# Candidate mutations in a minibinder against UPF0235 protein EKK41_04195

The target is UPF0235 protein EKK41_04195 from Hyphomicrobiales, and the binder is a designed minibinder of 86 residues. Nobody has made or tested any binder described here: the structures and the effects on binding alike are computed predictions.

Target sequence: MAEAWTPVPAGLRLDVRLTPKAGRDEVSGLGDGPEGPVLKVRVRAVPEDGKANAALIATVADWLGLPKSSLALASGGKSRNKALLLNGDPEALVARIRARLAGSRSPKE

Starting binder sequence: GPLTEEERERNRIYRRIFREYLRIAMPEVEAIAANPSLSRREKWERLDRIEDFLESFVKGSPDLREDYDRATDQLEDRISRYEAAA

Computed backbone of the complex, before any changes:
């Protein structure tokens, strides 16, 4: 029932929990948040002046192998709990997310 | 450049205090997670305040970034484990 993502007209809403000022930029896998499941993301960037939000977009885009321009911050502002809008075919986006999550269980290399 | 002796001492103090606070915070987060009077949103809001405080140590000692990564993962996992058990 609950997923970290939701189809929307433009593509996919992806719910994220962001840890700024972290040791590295990475997607850590699935976790939980105040409204249900989330994708956990860490960025080194500070939370000020939109820097963590820009780093979030860059990190997730790189993780998915998508252009940054296909991602936008949909909500969350200064909150750790954010949503991204991923522009594209929702079924293809979900498949891509699931493929990356399956690979992240092997963090070496 | 290389860290001064004053900077190394500050880093040691920050790390010790960070570890002591995390030791106290872990059972507090467990109590939050297990508290039936708190909504899911309220539990995560309280966790956010704890994590914001831990984050403040990274400002004073950037070499705590790895410790902070591990701490946030541990604390969030505790709430998740109680939510899965419910």
């Amino acid at each position: 029932m609950a997923e970290a993502w939701t189809p929307v007209p433009a593509g996919l809403r992806l719910d994220v929990r962001l840890t700024p000022k972290a040791g590295r930029d990475e997607v850590s896998g699935l976790g939980d948040g105040p409204e249900g499941p989330v994708l956990k993301v860490r960025v080194r960037a500070v939370p000020e002046d939109g820097k963590a939000n820009a780093a979030l977009i860059a990190t997730v885009a790189d993780w998915l192998g998508l252009p940054k321009s296909s991602l936008a911050l949909a909500s969350g502002g200064k909150s750790r709990n954010k949503a991204l809008l991923l522009n594209g075919d929702p079924e293809a986006l979900v498949a891509r997310i699931r493929a990356r999550l399956a690979g992240s269980r092997s963090p070496k290399e | 450049g290389p860290l001064t002796e004053e900077e190394r001492e500050r880093n040691r103090i920050y790390r010790r205090i960070f570890r002591e606070y995390l030791r106290i915070a872990m059972p507090e987060v467990e109590a939050i997670a297990a508290n039936p009077s708190l909504s899911r949103r309220e539990k995560w809001e309280r966790l956010d305040r704890i994590e914001d405080f831990l984050e403040s140590f990274v400002k004073g000692s950037p070499d705590l970034r790895e410790d902070y990564d591990r701490a946030t993962d541990q604390l969030e996992d505790r709430i998740s484990r109680y939510e899965a058990a419910a």

## 1. Arginine 41 to asparagine with aspartate 73 to threonine

The first candidate carries both mutations into the starting design, and the modelled interaction gets much weaker. In the starting design, Arg41 on binder helix 2 forms a salt bridge with target Glu35, and Asp73 on helix 3 forms salt bridges with target Lys40 and Arg42. Neither asparagine nor threonine carries a charge to replace these. The model no longer places the complex with confidence, so the new contacts cannot be read, nor the blame divided. The starting design remains the incumbent.

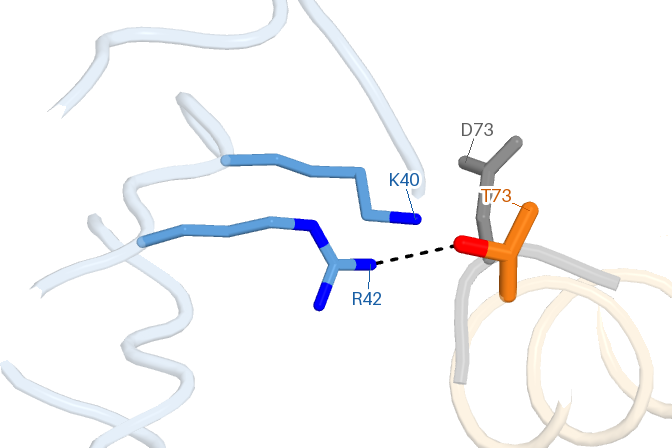
Binder Asp73 (gray) to threonine (orange), with target Lys40 and Arg42 in blue. Here and below, any dashes link polar atoms that lie close in one sampled model; the description keeps to bonds found in a majority of the models.

## 2. Lysine 59 to tyrosine

With this mutation in the loop between helices 2 and 3, the modelled interaction gets stronger. Lys59 makes only slight contact with target Lys21, whereas Tyr59 packs against it. Taking a positive charge away from a target lysine probably helps. Nearby, binder Arg65 now packs on target Arg44, though it also comes close to the like charge of Lys21. Tyr59 is carried forward in the new incumbent.

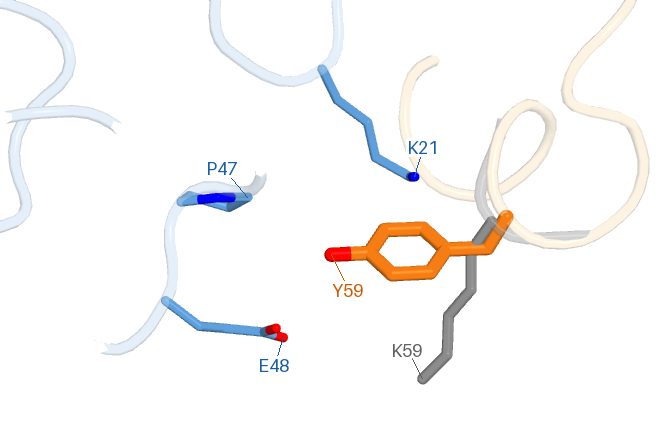
Binder Lys59 to tyrosine, near target Lys21, Pro47 and Glu48.

## 3. Glutamate 66 to aspartate

This change on helix 3 leaves the modelled interaction about as strong as before. Glu66 has no lasting contact with the target in the incumbent, and Asp66 only grazes target Gly23. The two side chains share a negative charge and differ by a single carbon in length, so a small effect is unsurprising. The incumbent keeps Glu66.

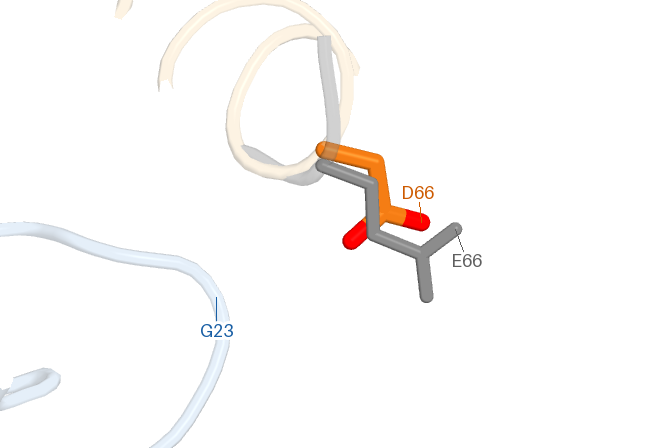
Binder Glu66 to aspartate, beside target Gly23.

## 4. Glutamate 51 to lysine with arginine 65 to asparagine

Together these mutations make the modelled interaction much weaker. Glu51, on helix 2, bridges target Arg17 and Arg80. Arg65, on helix 3, packs on Ala22, Gly23 and Arg44, and its side chain hydrogen-bonds to the backbone of Ala22 and Arg44. Lysine at 51 would set a positive charge before two arginines, a likely source of repulsion, but asparagine 65 may contribute too. With no reliable pose to inspect, the shares stay unknown. The incumbent stands.

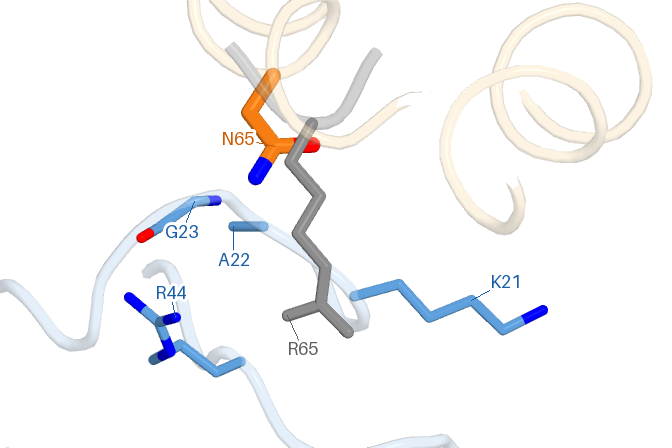
Binder Arg65 to asparagine, with target Lys21, Ala22, Gly23 and Arg44.

## 5. Arginine 40 to aspartate with tyrosine 68 to leucine

The modelled interaction again gets much weaker with this pair. In the incumbent, Arg40 on helix 2 packs on target Pro34, and its side chain hydrogen-bonds to the backbone of Gly33. Tyr68 on helix 3 packs on Thr19 and hydrogen-bonds to Arg80. Leucine cannot make that hydrogen bond, and aspartate puts a negative charge near target Asp32 and Glu35. Either change could do harm; the prediction offers no trustworthy pose and does not separate them. Both original residues stay.

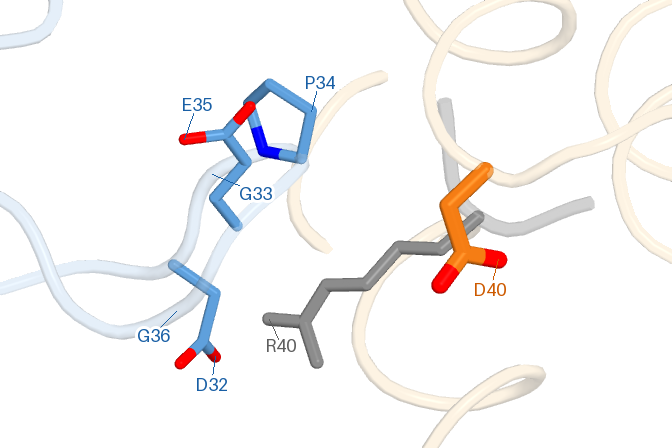
Binder Arg40 to aspartate, with target Asp32, Gly33, Pro34, Glu35 and Gly36.

## 6. Aspartate 48 to tryptophan

This single mutation on helix 2 leaves the modelled interaction much weaker. Asp48 forms a salt bridge with target Arg17, which lies in a strand. Tryptophan is far larger and has no charge to offer that arginine, and either difference may matter. The new complex is not predicted confidently enough to show where the ring goes. Asp48 is retained in the incumbent.

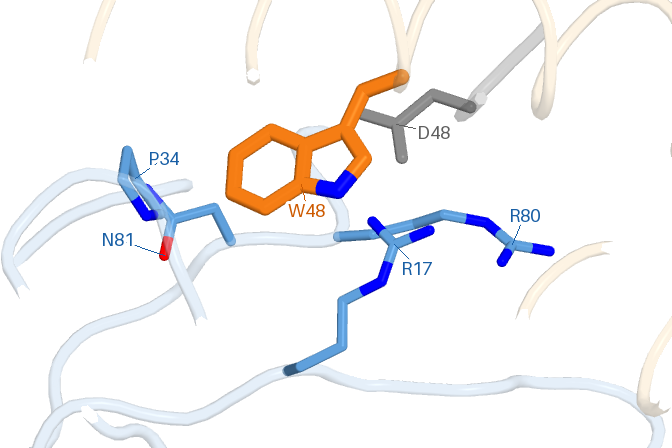
Binder Asp48 to tryptophan, near target Arg17, Pro34, Arg80 and Asn81.

## 7. Glutamate 51 to tyrosine

Here position 51 changes alone, and the modelled interaction gets much weaker. Glu51 holds salt bridges to target Arg17 and Arg80 at once. Tyrosine is bulkier and normally uncharged, so it cannot replace them; losing the negative charge between two arginines is the likeliest reason. Once more the pose is too uncertain to yield contacts. The incumbent keeps Glu51.

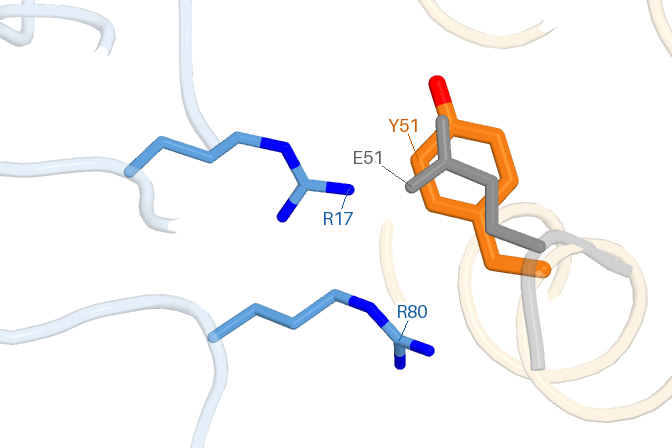
Binder Glu51 to tyrosine, between target Arg17 and Arg80.

## 8. Tyrosine 59 to histidine

A second change at loop position 59 makes the modelled interaction stronger. Tyr59 packs on target Lys21, yet His59 keeps no steady contact of its own. Around it, the backbones of binder Glu55 and Val58 now hydrogen-bond to Lys21, and Arg65 packs on that lysine while giving up its packing on Arg44. These neighboring contacts may account for the gain, though how histidine brings them about is unclear. His59 replaces Tyr59 in the new incumbent.

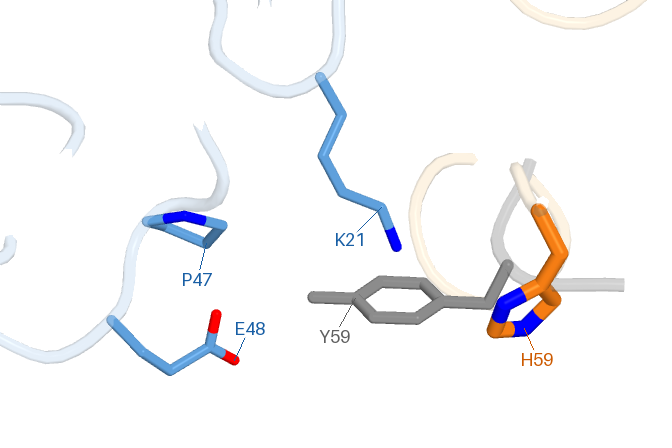
Binder Tyr59 to histidine, near target Lys21, Pro47 and Glu48.

## 9. Arginine 65 to glycine

Removing this helix 3 side chain makes the modelled interaction weaker. Arg65 packs on target Lys21, Ala22 and Gly23 and hydrogen-bonds through its side chain to the backbone of Ala22 and Arg44. Gly65 has only a backbone-to-backbone hydrogen bond with Gly23. Binder Glu66 gains a salt bridge with target Arg24, which evidently does not make up the difference. Losing the long, polar side chain is the probable cause. Arg65 stays.

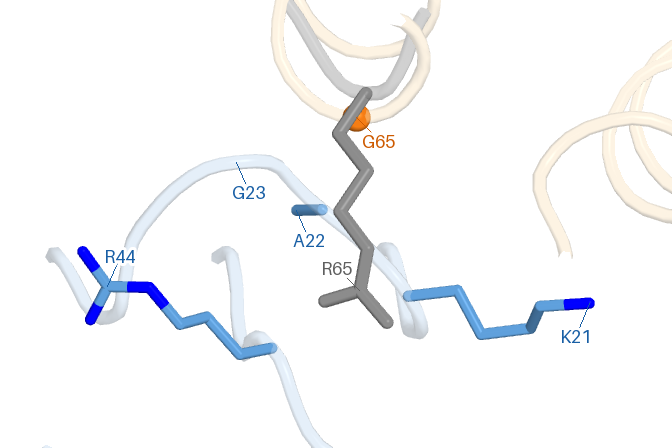
Binder Arg65 to glycine, with target Lys21, Ala22, Gly23 and Arg44.

## 10. Glutamate 55 to methionine

On helix 2, this mutation leaves the modelled interaction essentially unchanged. Glu55 packs on target Lys21, hydrogen-bonds to it through its backbone, and forms a salt bridge with Arg80. Met55 gives up the last two but packs on Pro20, Lys21 and Pro47. Binder Glu66 also picks up a salt bridge with Arg24. A flexible nonpolar side chain suits the prolines, which may offset the lost charge pairing. Glu55 remains in the incumbent.

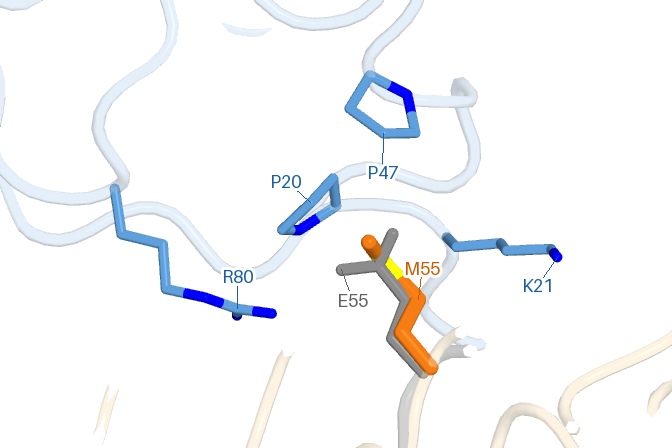
Binder Glu55 to methionine, with target Pro20, Lys21, Pro47 and Arg80.

## 11. Glutamate 55 to proline

Proline at the same position makes the modelled interaction much weaker. Pro55 holds no lasting contact with the target, and the damage spreads: Val58 loses its backbone hydrogen bond to Lys21, while Arg65 loses its packing there and its hydrogen bond to the backbone of Ala22. New packing by Asp48 on Arg80 and by Tyr68 on Ala22 does not compensate. Proline usually disrupts a helix, a reasonable explanation for so broad a shift. The incumbent is unchanged.

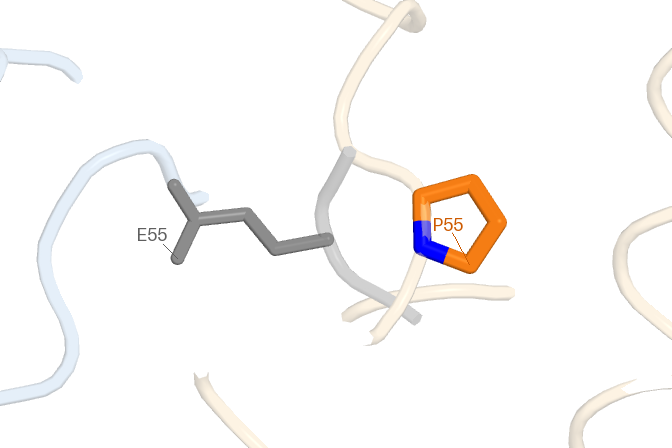
Binder Glu55 to proline, with the old binder laid onto the new pose and no target residue close enough to be drawn.

## 12. Glutamate 76 to serine

With serine at this helix 3 position, the modelled interaction gets weaker. Glu76 packs on target Arg17 and forms salt bridges with both Arg17 and Lys40. Ser76 is short and uncharged, and reaches nothing steadily. Elsewhere, binder Arg40 gains a salt bridge with target Asp32, but the balance is still unfavorable. The missing negative charge between two basic residues probably explains it. Glu76 is kept.

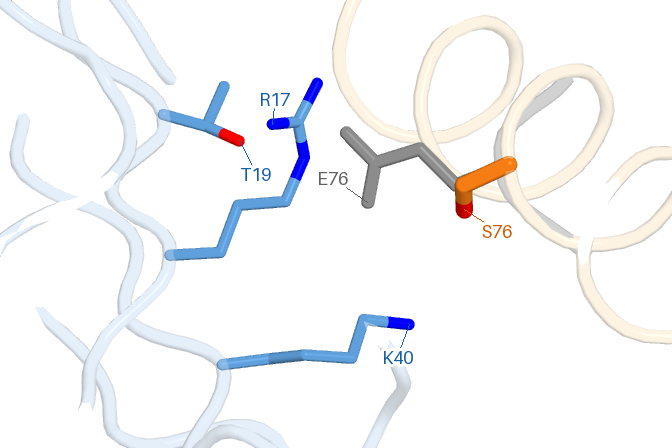
Binder Glu76 to serine, with target Arg17, Thr19 and Lys40.

## 13. Arginine 41 to asparagine

Tried now without a partner, this helix 2 mutation makes the modelled interaction weaker. Arg41 forms a salt bridge with target Glu35, in a loop; Asn41 is shorter, uncharged, and only brushes Pro34 and Glu35. The lost charge pairing is a possible cause, not an established one. The incumbent continues with Arg41.

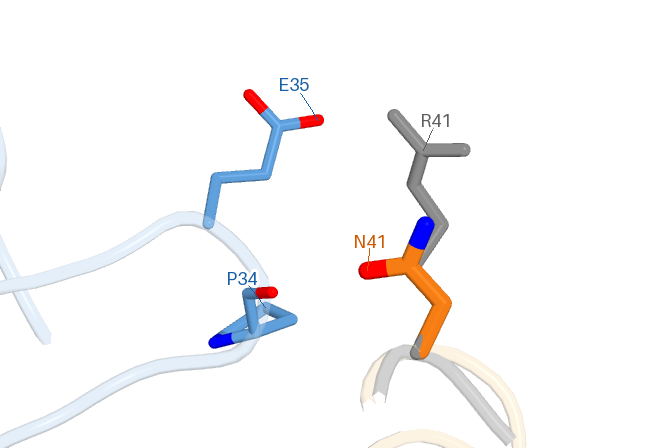
Binder Arg41 to asparagine, near target Pro34 and Glu35.

## 14. Glutamate 76 to lysine

Reversing the charge at position 76 leaves the modelled interaction much weaker. The incumbent's Glu76 pairs with target Arg17 and Lys40, both positive. Lysine would face them with a charge of the same sign, and repulsion is the natural inference. No dependable pose emerges, so its actual placement is unknown. Glu76 stays in the incumbent.

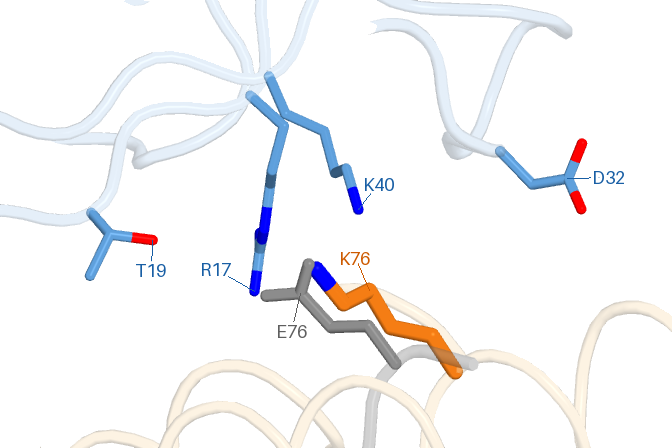
Binder Glu76 to lysine, with target Arg17, Thr19, Asp32 and Lys40.

## 15. Arginine 41 to alanine

Alanine at position 41 leaves the modelled interaction about the same. The salt bridge with target Glu35 disappears, and Ala41 makes only faint contact with Pro34. Binder Arg40 gains a salt bridge with Asp32, which may help to cover the loss. Asparagine gives up the same Glu35 bridge with a poorer result, so that bridge alone cannot explain both outcomes. Arg41 is retained.

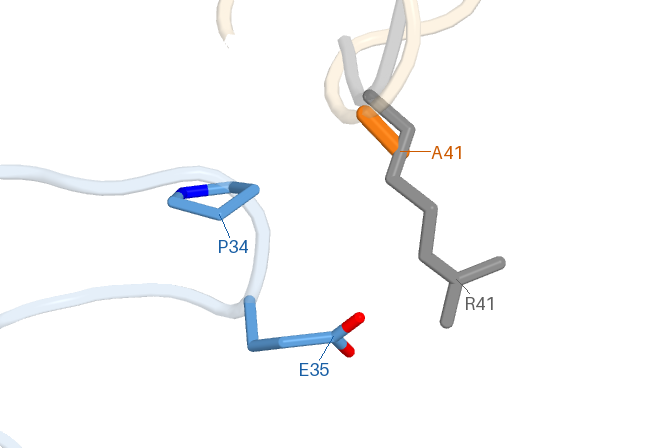
Binder Arg41 to alanine, near target Pro34 and Glu35.

## 16. Aspartate 69 to alanine with threonine 72 to valine

This helix 3 pair makes the modelled interaction stronger. Asp69 packs on target Ala22 and Arg42, bridges Arg42, and hydrogen-bonds to the backbone of Gly23; Ala69 keeps only the packing. Thr72 scarcely meets Thr19, whereas Val72 packs on it. Added nonpolar contact from valine may help, but the two effects are not isolated. Glu55 also packs on Pro47 and Glu66 on Gly23, while Arg65 leaves Gly23. Ala69 and Val72 both enter the new incumbent.

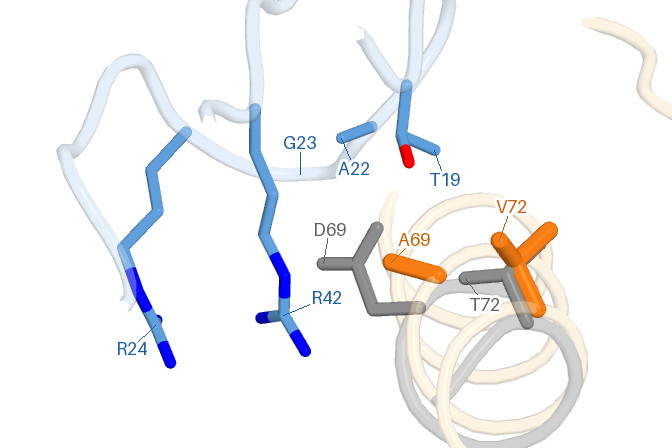
Binder Asp69 to alanine and Thr72 to valine, with target Thr19, Ala22, Gly23, Arg24 and Arg42.

## 17. Glutamate 55 to arginine

With arginine at position 55, the modelled interaction gets weaker. Glu55 bridges target Arg80 and packs on Lys21 and Pro47. Arg55 packs on Pro20 and Lys21 but brings a like charge close to Arg80, a probable penalty. Val58 loses its backbone hydrogen bond to Lys21, and Tyr68 its hydrogen bond to Arg80. Asp48 gains a salt bridge with Arg80, without restoring the balance. The incumbent holds.

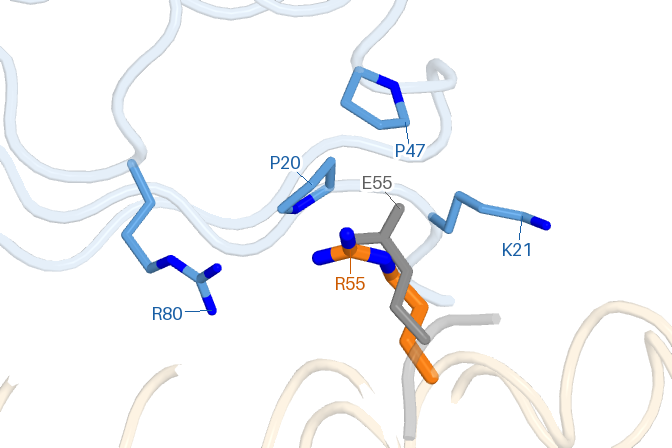
Binder Glu55 to arginine, with target Pro20, Lys21, Pro47 and Arg80.

## 18. Aspartate 52 to methionine

This helix 2 mutation produces no real change in the modelled interaction. Asp52 forms a salt bridge with target Arg80, while Met52 hardly makes contact with it. Arg41 also loses its bridge to Glu35. Binder Glu51 and Glu55 still pair with Arg80, which may be why the loss is tolerated. Asp52 stays in place.

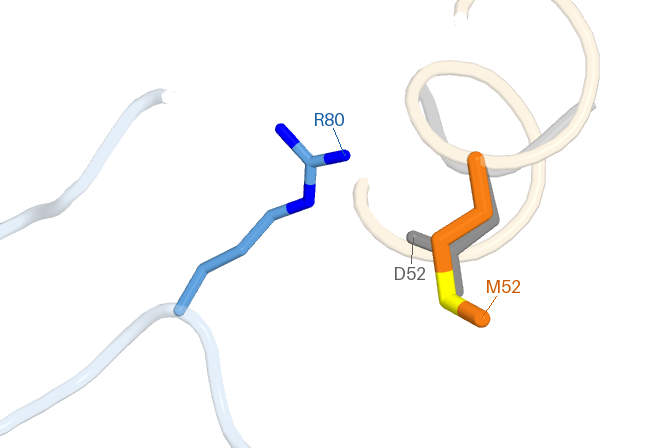
Binder Asp52 to methionine, beside target Arg80.

## The final design

The best design is the incumbent from candidate 16. It differs from the start by histidine 59, alanine 69 and valine 72, and its modelled interaction is much stronger than that of the starting design.

Final binder sequence: GPLTEEERERNRIYRRIFREYLRIAMPEVEAIAANPSLSRREKWERLDRIEDFLESFVHGSPDLREDYARAVDQLEDRISRYEAAA

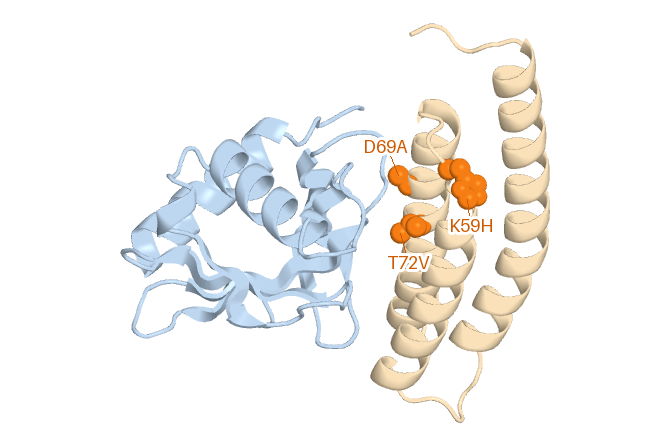
The whole final complex, with the target in pale blue, the binder in pale orange, and the side chains that differ from the start as orange spheres.

## What this target wants from a binder

The predictions favor negative side chains facing the target's basic patch. Glu51 and Glu76 are the clearest cases: every replacement tried weakens the modelled interaction, although lysine 51 is tested only beside another mutation. Asp48 belongs with them on the evidence of one bulky substitute. Asp73 pairs with Lys40 and Arg42, but its only test is shared with Arg41.

Not every charge matters equally. Asp52 can become methionine without a predicted cost, and position 55 accepts glutamate or methionine but not arginine or proline. Arg41 tolerates alanine better than asparagine, for reasons the contacts leave open.

Near Ala22 and Arg44, a long polar side chain such as Arg65 is favored over glycine. Beside Lys21, loop position 59 does better with tyrosine than lysine, and better still with histidine. Small nonpolar residues at 69 and 72 suit the surface around Ala22, Arg42 and Thr19, though only as a pair. Arg40 and Tyr68 are best left alone, since changing them together is costly and neither has been examined singly.

Above all, the predictions advise against positive charge facing Arg17, Lys40 and Arg80, and against proline within the helix that meets Lys21.